Biochemist: What are the molecules, and how does the starting design sit?

The target is a DUF1858 domain-containing protein from Facklamia, possibly just one domain of it: MNNQVNISQPVSQAVEGRPDLLNLLVEIGFTPLANPKMLATVGRLTSIKKGAKLINVPIDSIIQKLQWNGYEVIDTEEE

The starting binder is a nanobody: QVQLVESGGGLVQAGGSLRLSCAASGRTFSILVYGWFRQAPGKEREFVAAIRRISGSTYYADSVKGRFTISRDNAKNTVYLQMNSLKPEDTAVYYCAASRLYRGITDPGRYDYWGQGTQVTVSS

The predicted pose of the binder on its target:
């Protein structure tokens, strides 16, 4: 599936070419990423998984929202 | 793509304890939920317990709450089922299962990968 999202990948890479995913993440609470300069800087330093902790949103909630929107969720980082 | 191998089954007296292990291998990064199911002779396969791989959240069937504990060792990629206060009605083949889906964790039809099962027999 081409709709794969790796929640441990840098967010800037994860959303590249995927404006719908970026908009969903902003809606979830990743609001700084709506600014292209912040996406290009902060988005290289964090992942969806790390960012969820920073914005105090349960990772389970984010995973469910991603799946609801048709994304295949993976996590390549071992715990 | 994902293989699951159960171990730890056997014969135990009522009131006793047993720990089942499930070793996961292959492309496990796509797995979101691990579950335990069981099937007694002449009965449907039923949900026992589940754990979400990423968050560690756990879920149990009412019939085993307080007696069974599911856990996972991330470093060993192994899921455990600690079974305490065992009863004859716990006698069954226990199956480890893995799912790429968050919803429907009690539904065996939502699990993509299954182990071969391990027999647990509880004598009275």
């Amino acid at each position: 599936m081409n709709n794969q999202v790796n929640i441990s990948q840098p967010v800037s890479q994860a959303v590249e070419g995927r404006p719908d995913l970026l908009n969903l993440l902003v809606e979830i609470g990743f609001t700084p990423l709506a600014n292209p300069k912040m996406l290009a800087t902060v988005g290289r330093l964090t992942s969806i998984k790390k960012g969820a902790k920073l914005i105090n949103v349960p990772i389970d909630s984010i995973i469910q929202k991603l799946q609801w929107n048709g994304y295949e969720v993976i996590d390549t980082e071992e715990e | 793509q994902v293989q699951l191998v159960e171990s730890g089954g056997g014969l135990v007296q009522a009131g006793g304890s047993l720990r089942l292990s499930c070793a996961a291998s292959g492309r496990t990064f796509s797995i979101l939920v691990y579950g335990w199911f069981r099937q007694a002779p002449g009965k449907e396969r039923e949900f026992v317990a589940a754990i979400r791989r990423i968050s560690g959240s756990t879920y149990y069937a009412d019939s085993v709450k307080g007696r069974f504990t599911i856990s996972r060792d991330n470093a060993k990629n192994t899921v455990y089922l600690q079974m305490n206060s065992l009863k004859p009605e716990d006698t069954a083949v226990y199956y480890c299962a893995a799912s790429r889906l968050y919803r429907g964790i009690t539904d065996p039809g939502r699990y993509d990968y299954w182990g071969q099962g391990t027999q647990v027999t509880v004598s009275s």

Structural biologist: Every structure here, and every verdict on whether a mutation helps, hurts or preserves binding, is computed rather than measured. Numbering runs sequentially along each chain, without an antibody scheme.

In CDR1, binder F29 rests on target I74 and T76 and makes a backbone hydrogen bond with D75, while binder L32 covers target V73. In CDR2, R53 bonds to the target's D75 backbone, I54 lies against target I7, I59, I63 and D75, and S55 and S57 hydrogen-bond to target D60. In CDR3, Y102 lies along the target's helical D60, I63 and Q64, hydrogen-bonding to D60, and the backbones of R100 and Y102 bond to target Q67. Framework N74 touches target E79.

Biochemist: What is the net effect of I105V, in CDR3?

Structural biologist: None is predicted, so the start remains the running best. Neither side chain steadily touches the target, which probably makes the missing methyl group unimportant. Binder N74 leaves target E79 at no apparent cost.

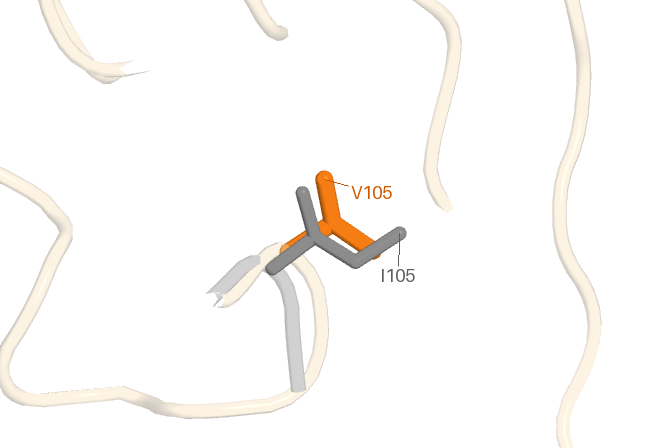
I105V, with no target residue near enough to draw; close-ups show old side chains gray, new ones orange and target residues blue. Here and below, any dashes link polar atoms that lie close in one sampled model; some don't hold up in repeat predictions, and the text doesn't count them.

Biochemist: Does binding rise after F29S+S99G?

Structural biologist: Yes, it is predicted to rise, and this becomes the running best. S29 keeps the backbone bond to target D75 and the contact with T76 but gives up I74, and binder I54 loses target I63. Position 99 in CDR3 has no steady contact before or after. The contacts don't explain the gain, and neither mutation can be credited alone.

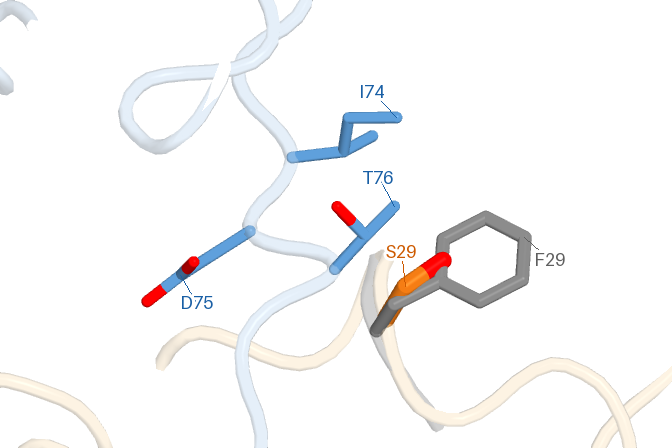
F29S beside target I74, D75 and T76.

Biochemist: Which binds more tightly, the Y102F variant or the running best?

Structural biologist: The running best, by a large predicted margin. Phenylalanine preserves the packing on the target helix and the backbone bond to Q67, but has no hydroxyl to offer target D60. That hydrogen bond seems to matter greatly.

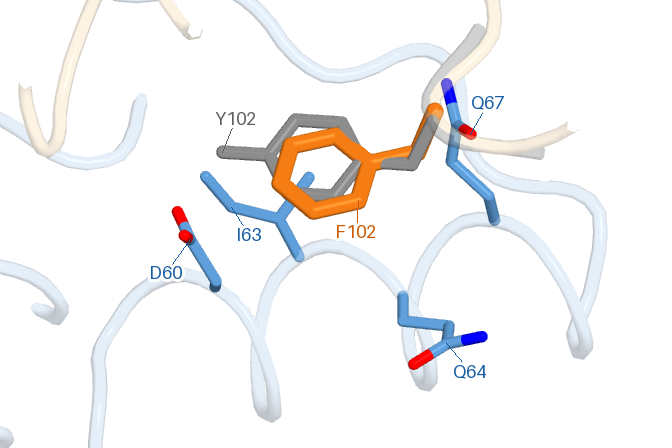
Y102F beside target D60, I63, Q64 and Q67.

Biochemist: What does Y102N do overall?

Structural biologist: It brings a large predicted loss. The short asparagine only grazes target D60, I63 and Q67. Binder I54 regains I63, but L32 loses target V73 and S57 loses D60. Polarity without the ring's reach is apparently insufficient.

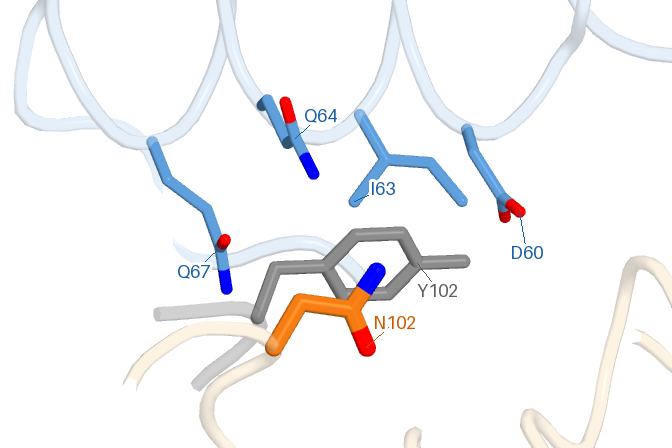
Y102N beside target D60, I63, Q64 and Q67.

Biochemist: Does T28R, in CDR1, raise binding?

Structural biologist: Yes, in the model, and it joins the running best. Threonine had no steady contact, while arginine just brushes target E78. So light a touch explains little, though a positive charge plausibly suits the target's acidic tail.

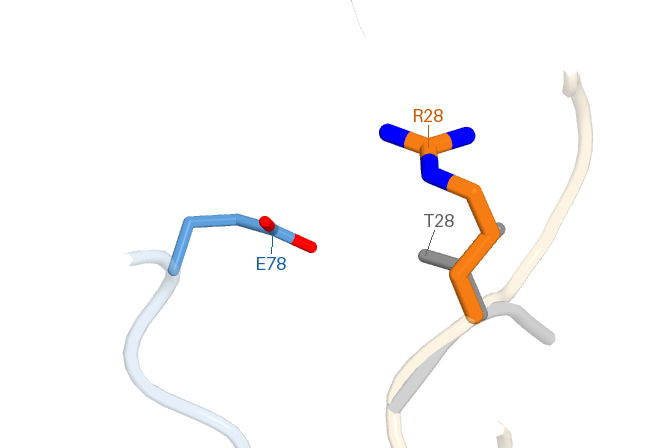
T28R beside target E78.

Biochemist: How does R53S compare with the running best?

Structural biologist: They are predicted to be about equivalent, so R53 stays. The arginine bonds to the target's D75 backbone and by now forms a salt bridge with E78, which serine merely grazes. Binder S29 also loses target T76. The contacts don't explain why this costs so little.

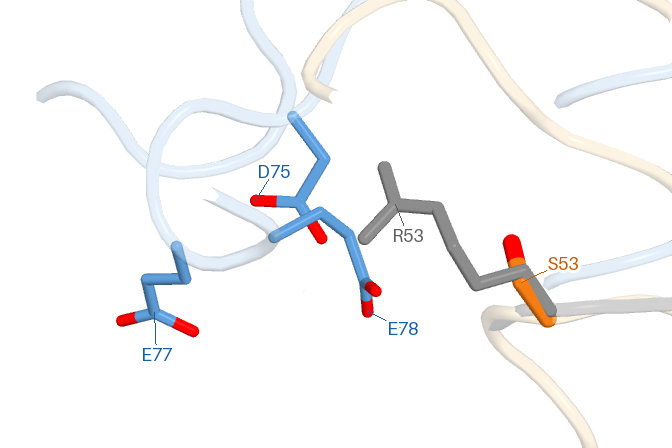
R53S beside target D75, E77 and E78.

Biochemist: What is the net result of Y102H?

Structural biologist: A predicted loss, though smaller than with phenylalanine or asparagine. Histidine keeps the helix packing and the bond to target Q67, but now hydrogen-bonds to the backbone of D60. A polar ring seems a partial substitute for tyrosine.

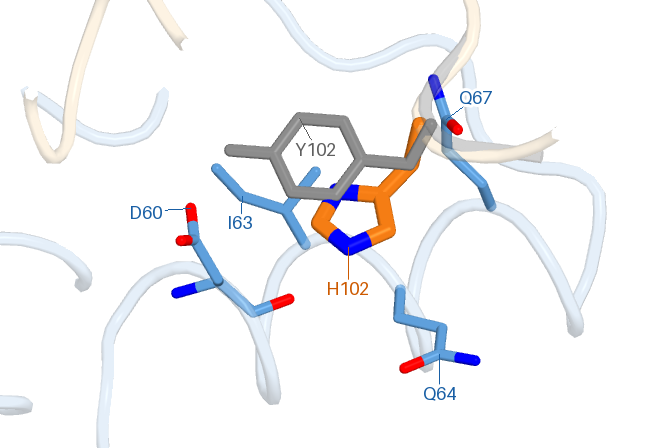
Y102H beside target D60, I63, Q64 and Q67.

Biochemist: Does binding go up with R28T+R53S?

Structural biologist: No, the prediction falls steeply. T28 makes hydrogen bonds involving backbone at target E78 and E79, but S53 again surrenders the D75 bond and E78 salt bridge, and S29 loses target T76. Since R53S alone was tolerated, the damage likely comes from removing R28, or both charges together.

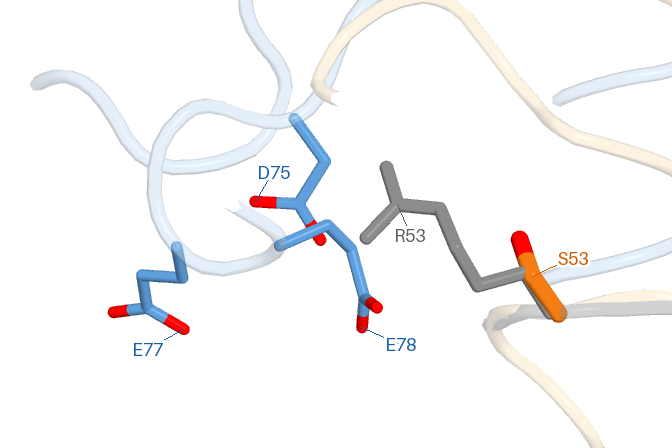
R53S, from the paired mutation, beside target D75, E77 and E78.

Biochemist: Which binds more tightly, the I54L variant or the running best?

Structural biologist: The variant, by prediction, and it becomes the running best. Leucine keeps target I7 and I59 and trades D75 for I63, an all-hydrophobic set of partners. Binder R28 gains a salt bridge with target E78, while R53 packs against E78 and swaps its D75 backbone bond for a salt bridge. S29 loses target T76. Branching farther from the backbone may fit the patch better and help seat the arginines.

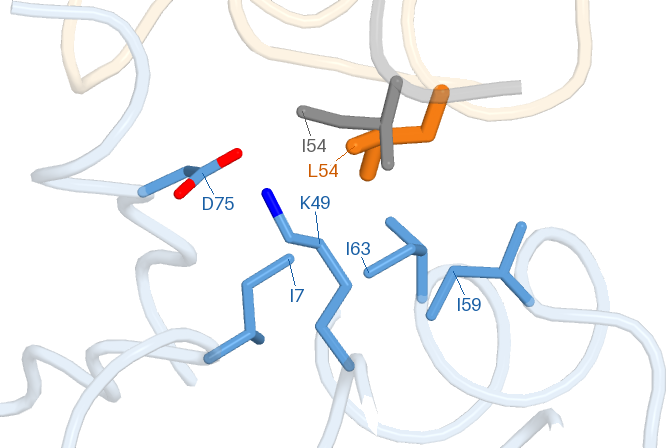
I54L beside target I7, K49, I59, I63 and D75.

Biochemist: What is the net effect of R52H+S55Y, both in CDR2?

Structural biologist: A large predicted loss. In the running best, R52 forms a salt bridge with target D60 and S55 hydrogen-bonds to it. The variant cannot be placed reliably, so lost charge and added bulk are only possible causes.

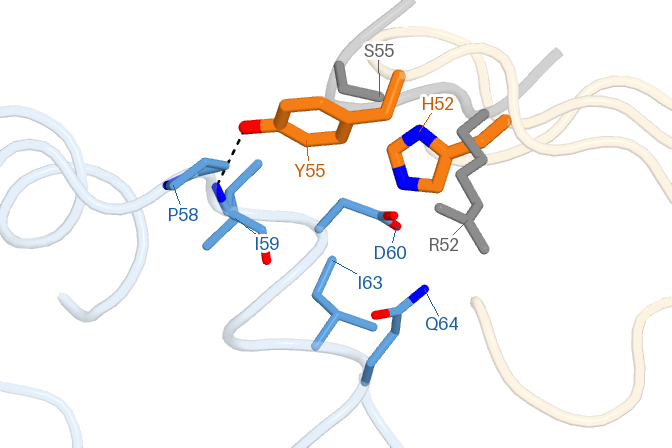
R52H+S55Y beside target P58, I59, D60, I63 and Q64.

Biochemist: Does R28N improve binding?

Structural biologist: No, modelled binding falls. Arginine held target E78 by a salt bridge and a bond to its backbone; asparagine holds nothing steadily. Binder R53 also loses E78, and L54 loses target I7. New contacts from binder S29, S30 and N74 to target T76, E72 and E79 respectively don't appear to compensate.

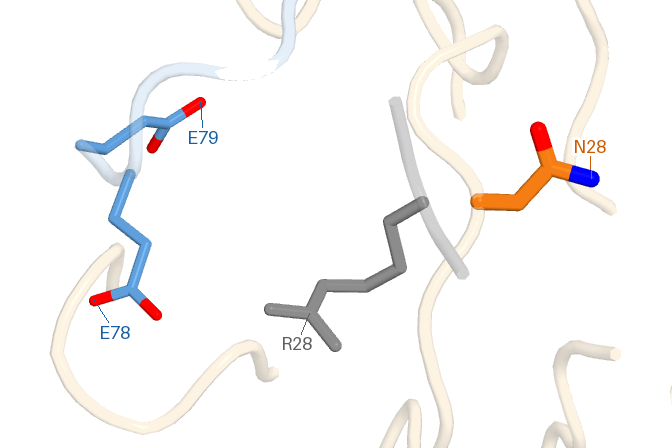
R28N beside target E78 and E79.

Biochemist: How does R100Q+Y102Q compare with the running best?

Structural biologist: The running best is expected to bind far more tightly. Q100 retains its backbone bond to target Q67 and adds a bond to the V73 backbone, but Q102 keeps only I63. Binder R52 and S57 both release target D60. Losing tyrosine is the likelier cause given earlier steps, though this pair cannot prove it.

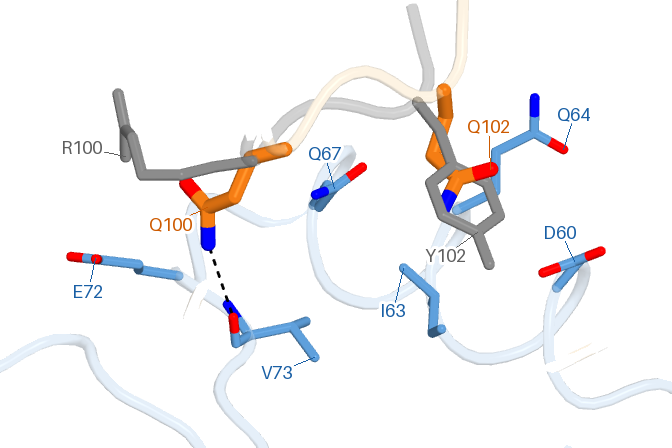
R100Q+Y102Q beside target D60, I63, Q64, Q67, E72 and V73.

Biochemist: What comes of S55W+Y102N?

Structural biologist: A large predicted loss, with no trustworthy placement to inspect. Both original residues hydrogen-bond to target D60. Y102N was already damaging alone, so tryptophan's share is unknown.

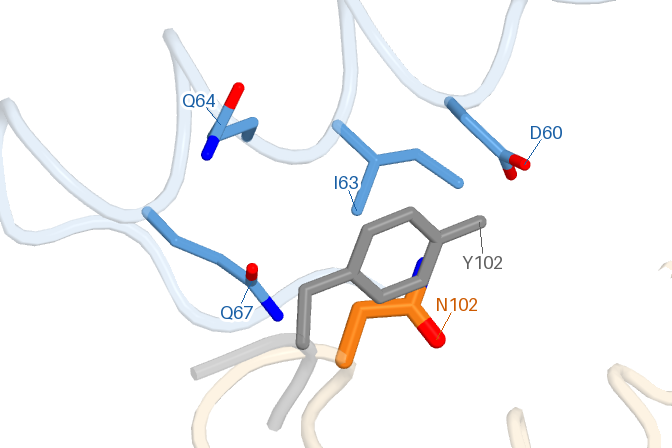
Y102N, from the paired mutation, beside target D60, I63, Q64 and Q67.

Biochemist: Does Y102F raise binding with R28 and L54 now present?

Structural biologist: No, predicted binding falls, though less steeply than before. The ring still packs on the helix, but its hydrogen bond to target D60 goes, as does that of binder S57. L54 loses target I7 and I63, while L32 picks up I63. The hydroxyl may help hold the neighbouring loop in place.

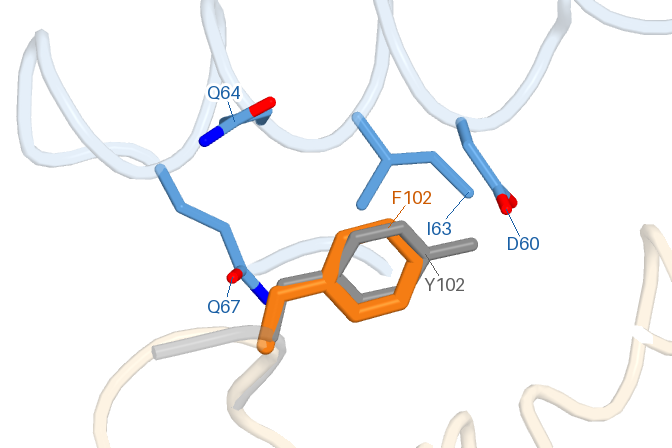
Y102F beside target D60, I63, Q64 and Q67.

Biochemist: Which binds more tightly, S29P+S55G or the running best?

Structural biologist: The running best, by a wide computed margin. P29 keeps the backbone bond to target D75 but exchanges serine's hydrogen bond and packing at E79 for I74 and T76. G55 bonds to target D60 through its backbone. Binder R28 and R52 lose their salt bridges, R52 now just resting on D60, and L54 loses target I7. Either mutation could be disturbing the loops.

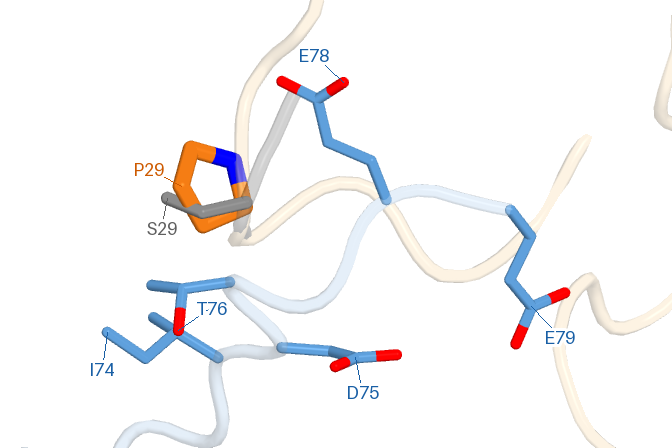
S29P, from the paired mutation, beside target I74, D75, T76, E78 and E79.

Biochemist: What is the net effect of R53K+R103L?

Structural biologist: A predicted loss. Lysine stays against target E78 but forms neither of arginine's salt bridges to D75 and E78. In CDR3, R103 had no steady contact, and leucine only skims target Q67. Binder R28 loses its salt bridge and L54 loses target I7. Since serine was tolerated at 53 earlier, lysine cannot simply be blamed.

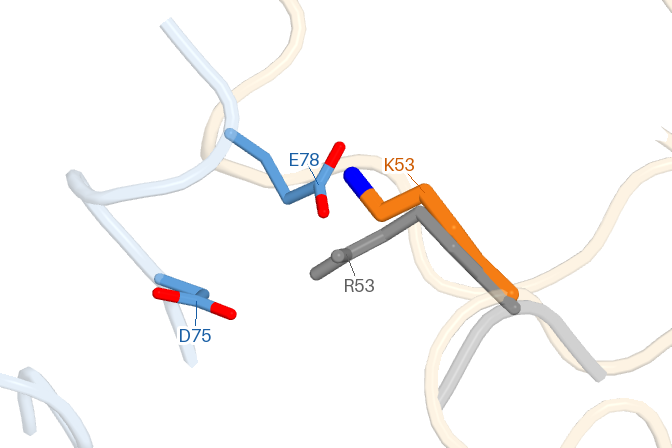
R53K, from the paired mutation, beside target D75 and E78.

Biochemist: Does binding rise with R28T alone?

Structural biologist: No, it is predicted to drop sharply. Threonine loses the hold on target E78. Binder R53 loses its D75 salt bridge and E78 packing, and L54 loses target I7, though S29 regains T76. As with asparagine, removing this arginine seems to loosen CDR2 too.

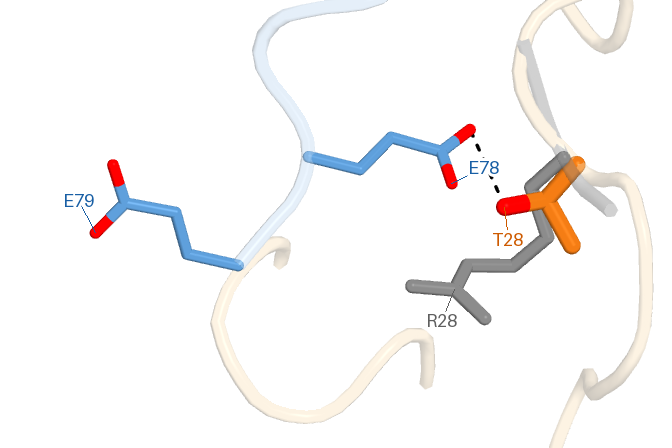
R28T beside target E78 and E79.

Biochemist: How does S29V compare with the running best?

Structural biologist: They look equivalent in the model, so serine stays. Valine loses the hydrogen bond to target E79 but packs on I74, D75 and E79, perhaps an even trade. The backbone bond to D75 persists.

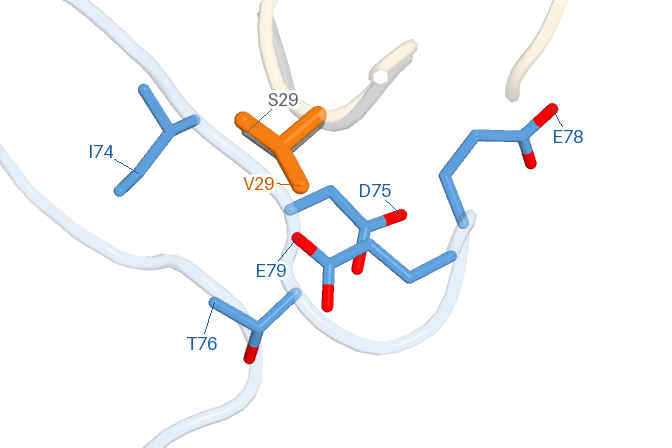
S29V beside target I74, D75, T76, E78 and E79.

Biochemist: What does R28N+R53E do overall?

Structural biologist: It gives a large predicted loss and no dependable pose. Both arginines' salt bridges to the acidic tail become impossible, and glutamate would probably repel target D75 and E78, though its effect isn't isolated.

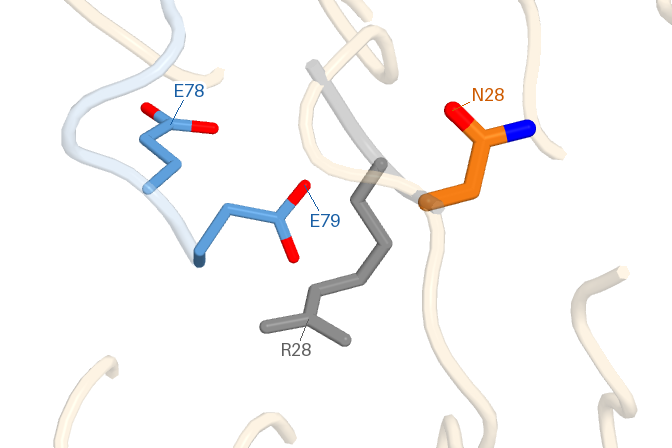
R28N, from the paired mutation, beside target E78 and E79.

Biochemist: Which design is best overall?

Structural biologist: The one carrying T28R+F29S+I54L+S99G. It is predicted to bind far better than the start, with a confidently modelled interface in which framework R72 also forms a salt bridge with target E78.

Its sequence is: QVQLVESGGGLVQAGGSLRLSCAASGRRSSILVYGWFRQAPGKEREFVAAIRRLSGSTYYADSVKGRFTISRDNAKNTVYLQMNSLKPEDTAVYYCAAGRLYRGITDPGRYDYWGQGTQVTVSS

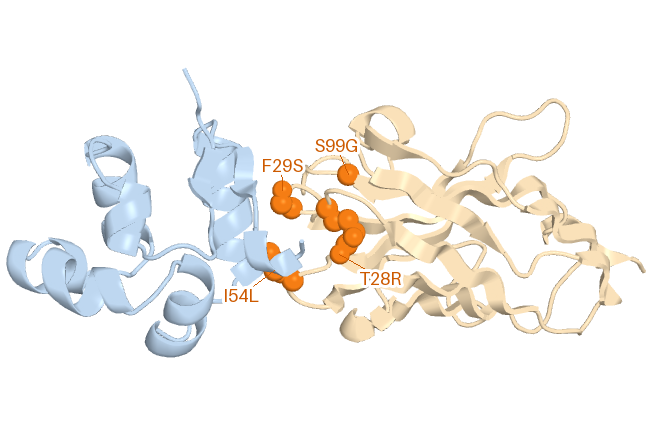
The final complex, with the target pale blue, the binder pale orange and side chains differing from the start as orange spheres.

Biochemist: So what does this target want from a binder?

Structural biologist: The predictions favor tyrosine at binder 102, with its ring on the target helix and its hydroxyl at D60. Binder R52, S55 and S57 share that aspartate, although none was changed alone. Leucine at 54 is favored over isoleucine against target I7, I59 and I63. The acidic tail favors arginine, most clearly at binder 28; R53 contributes salt bridges but was dispensable in an earlier background. Position 29 accepts serine or valine while its backbone pairs with target D75.

The predictions argue against replacing Y102, even conservatively, and against short neutral residues at 28. More tentatively, since the evidence comes from paired mutations, they disfavor bulky rings or glycine at 55, proline at 29 and negative charge at 53.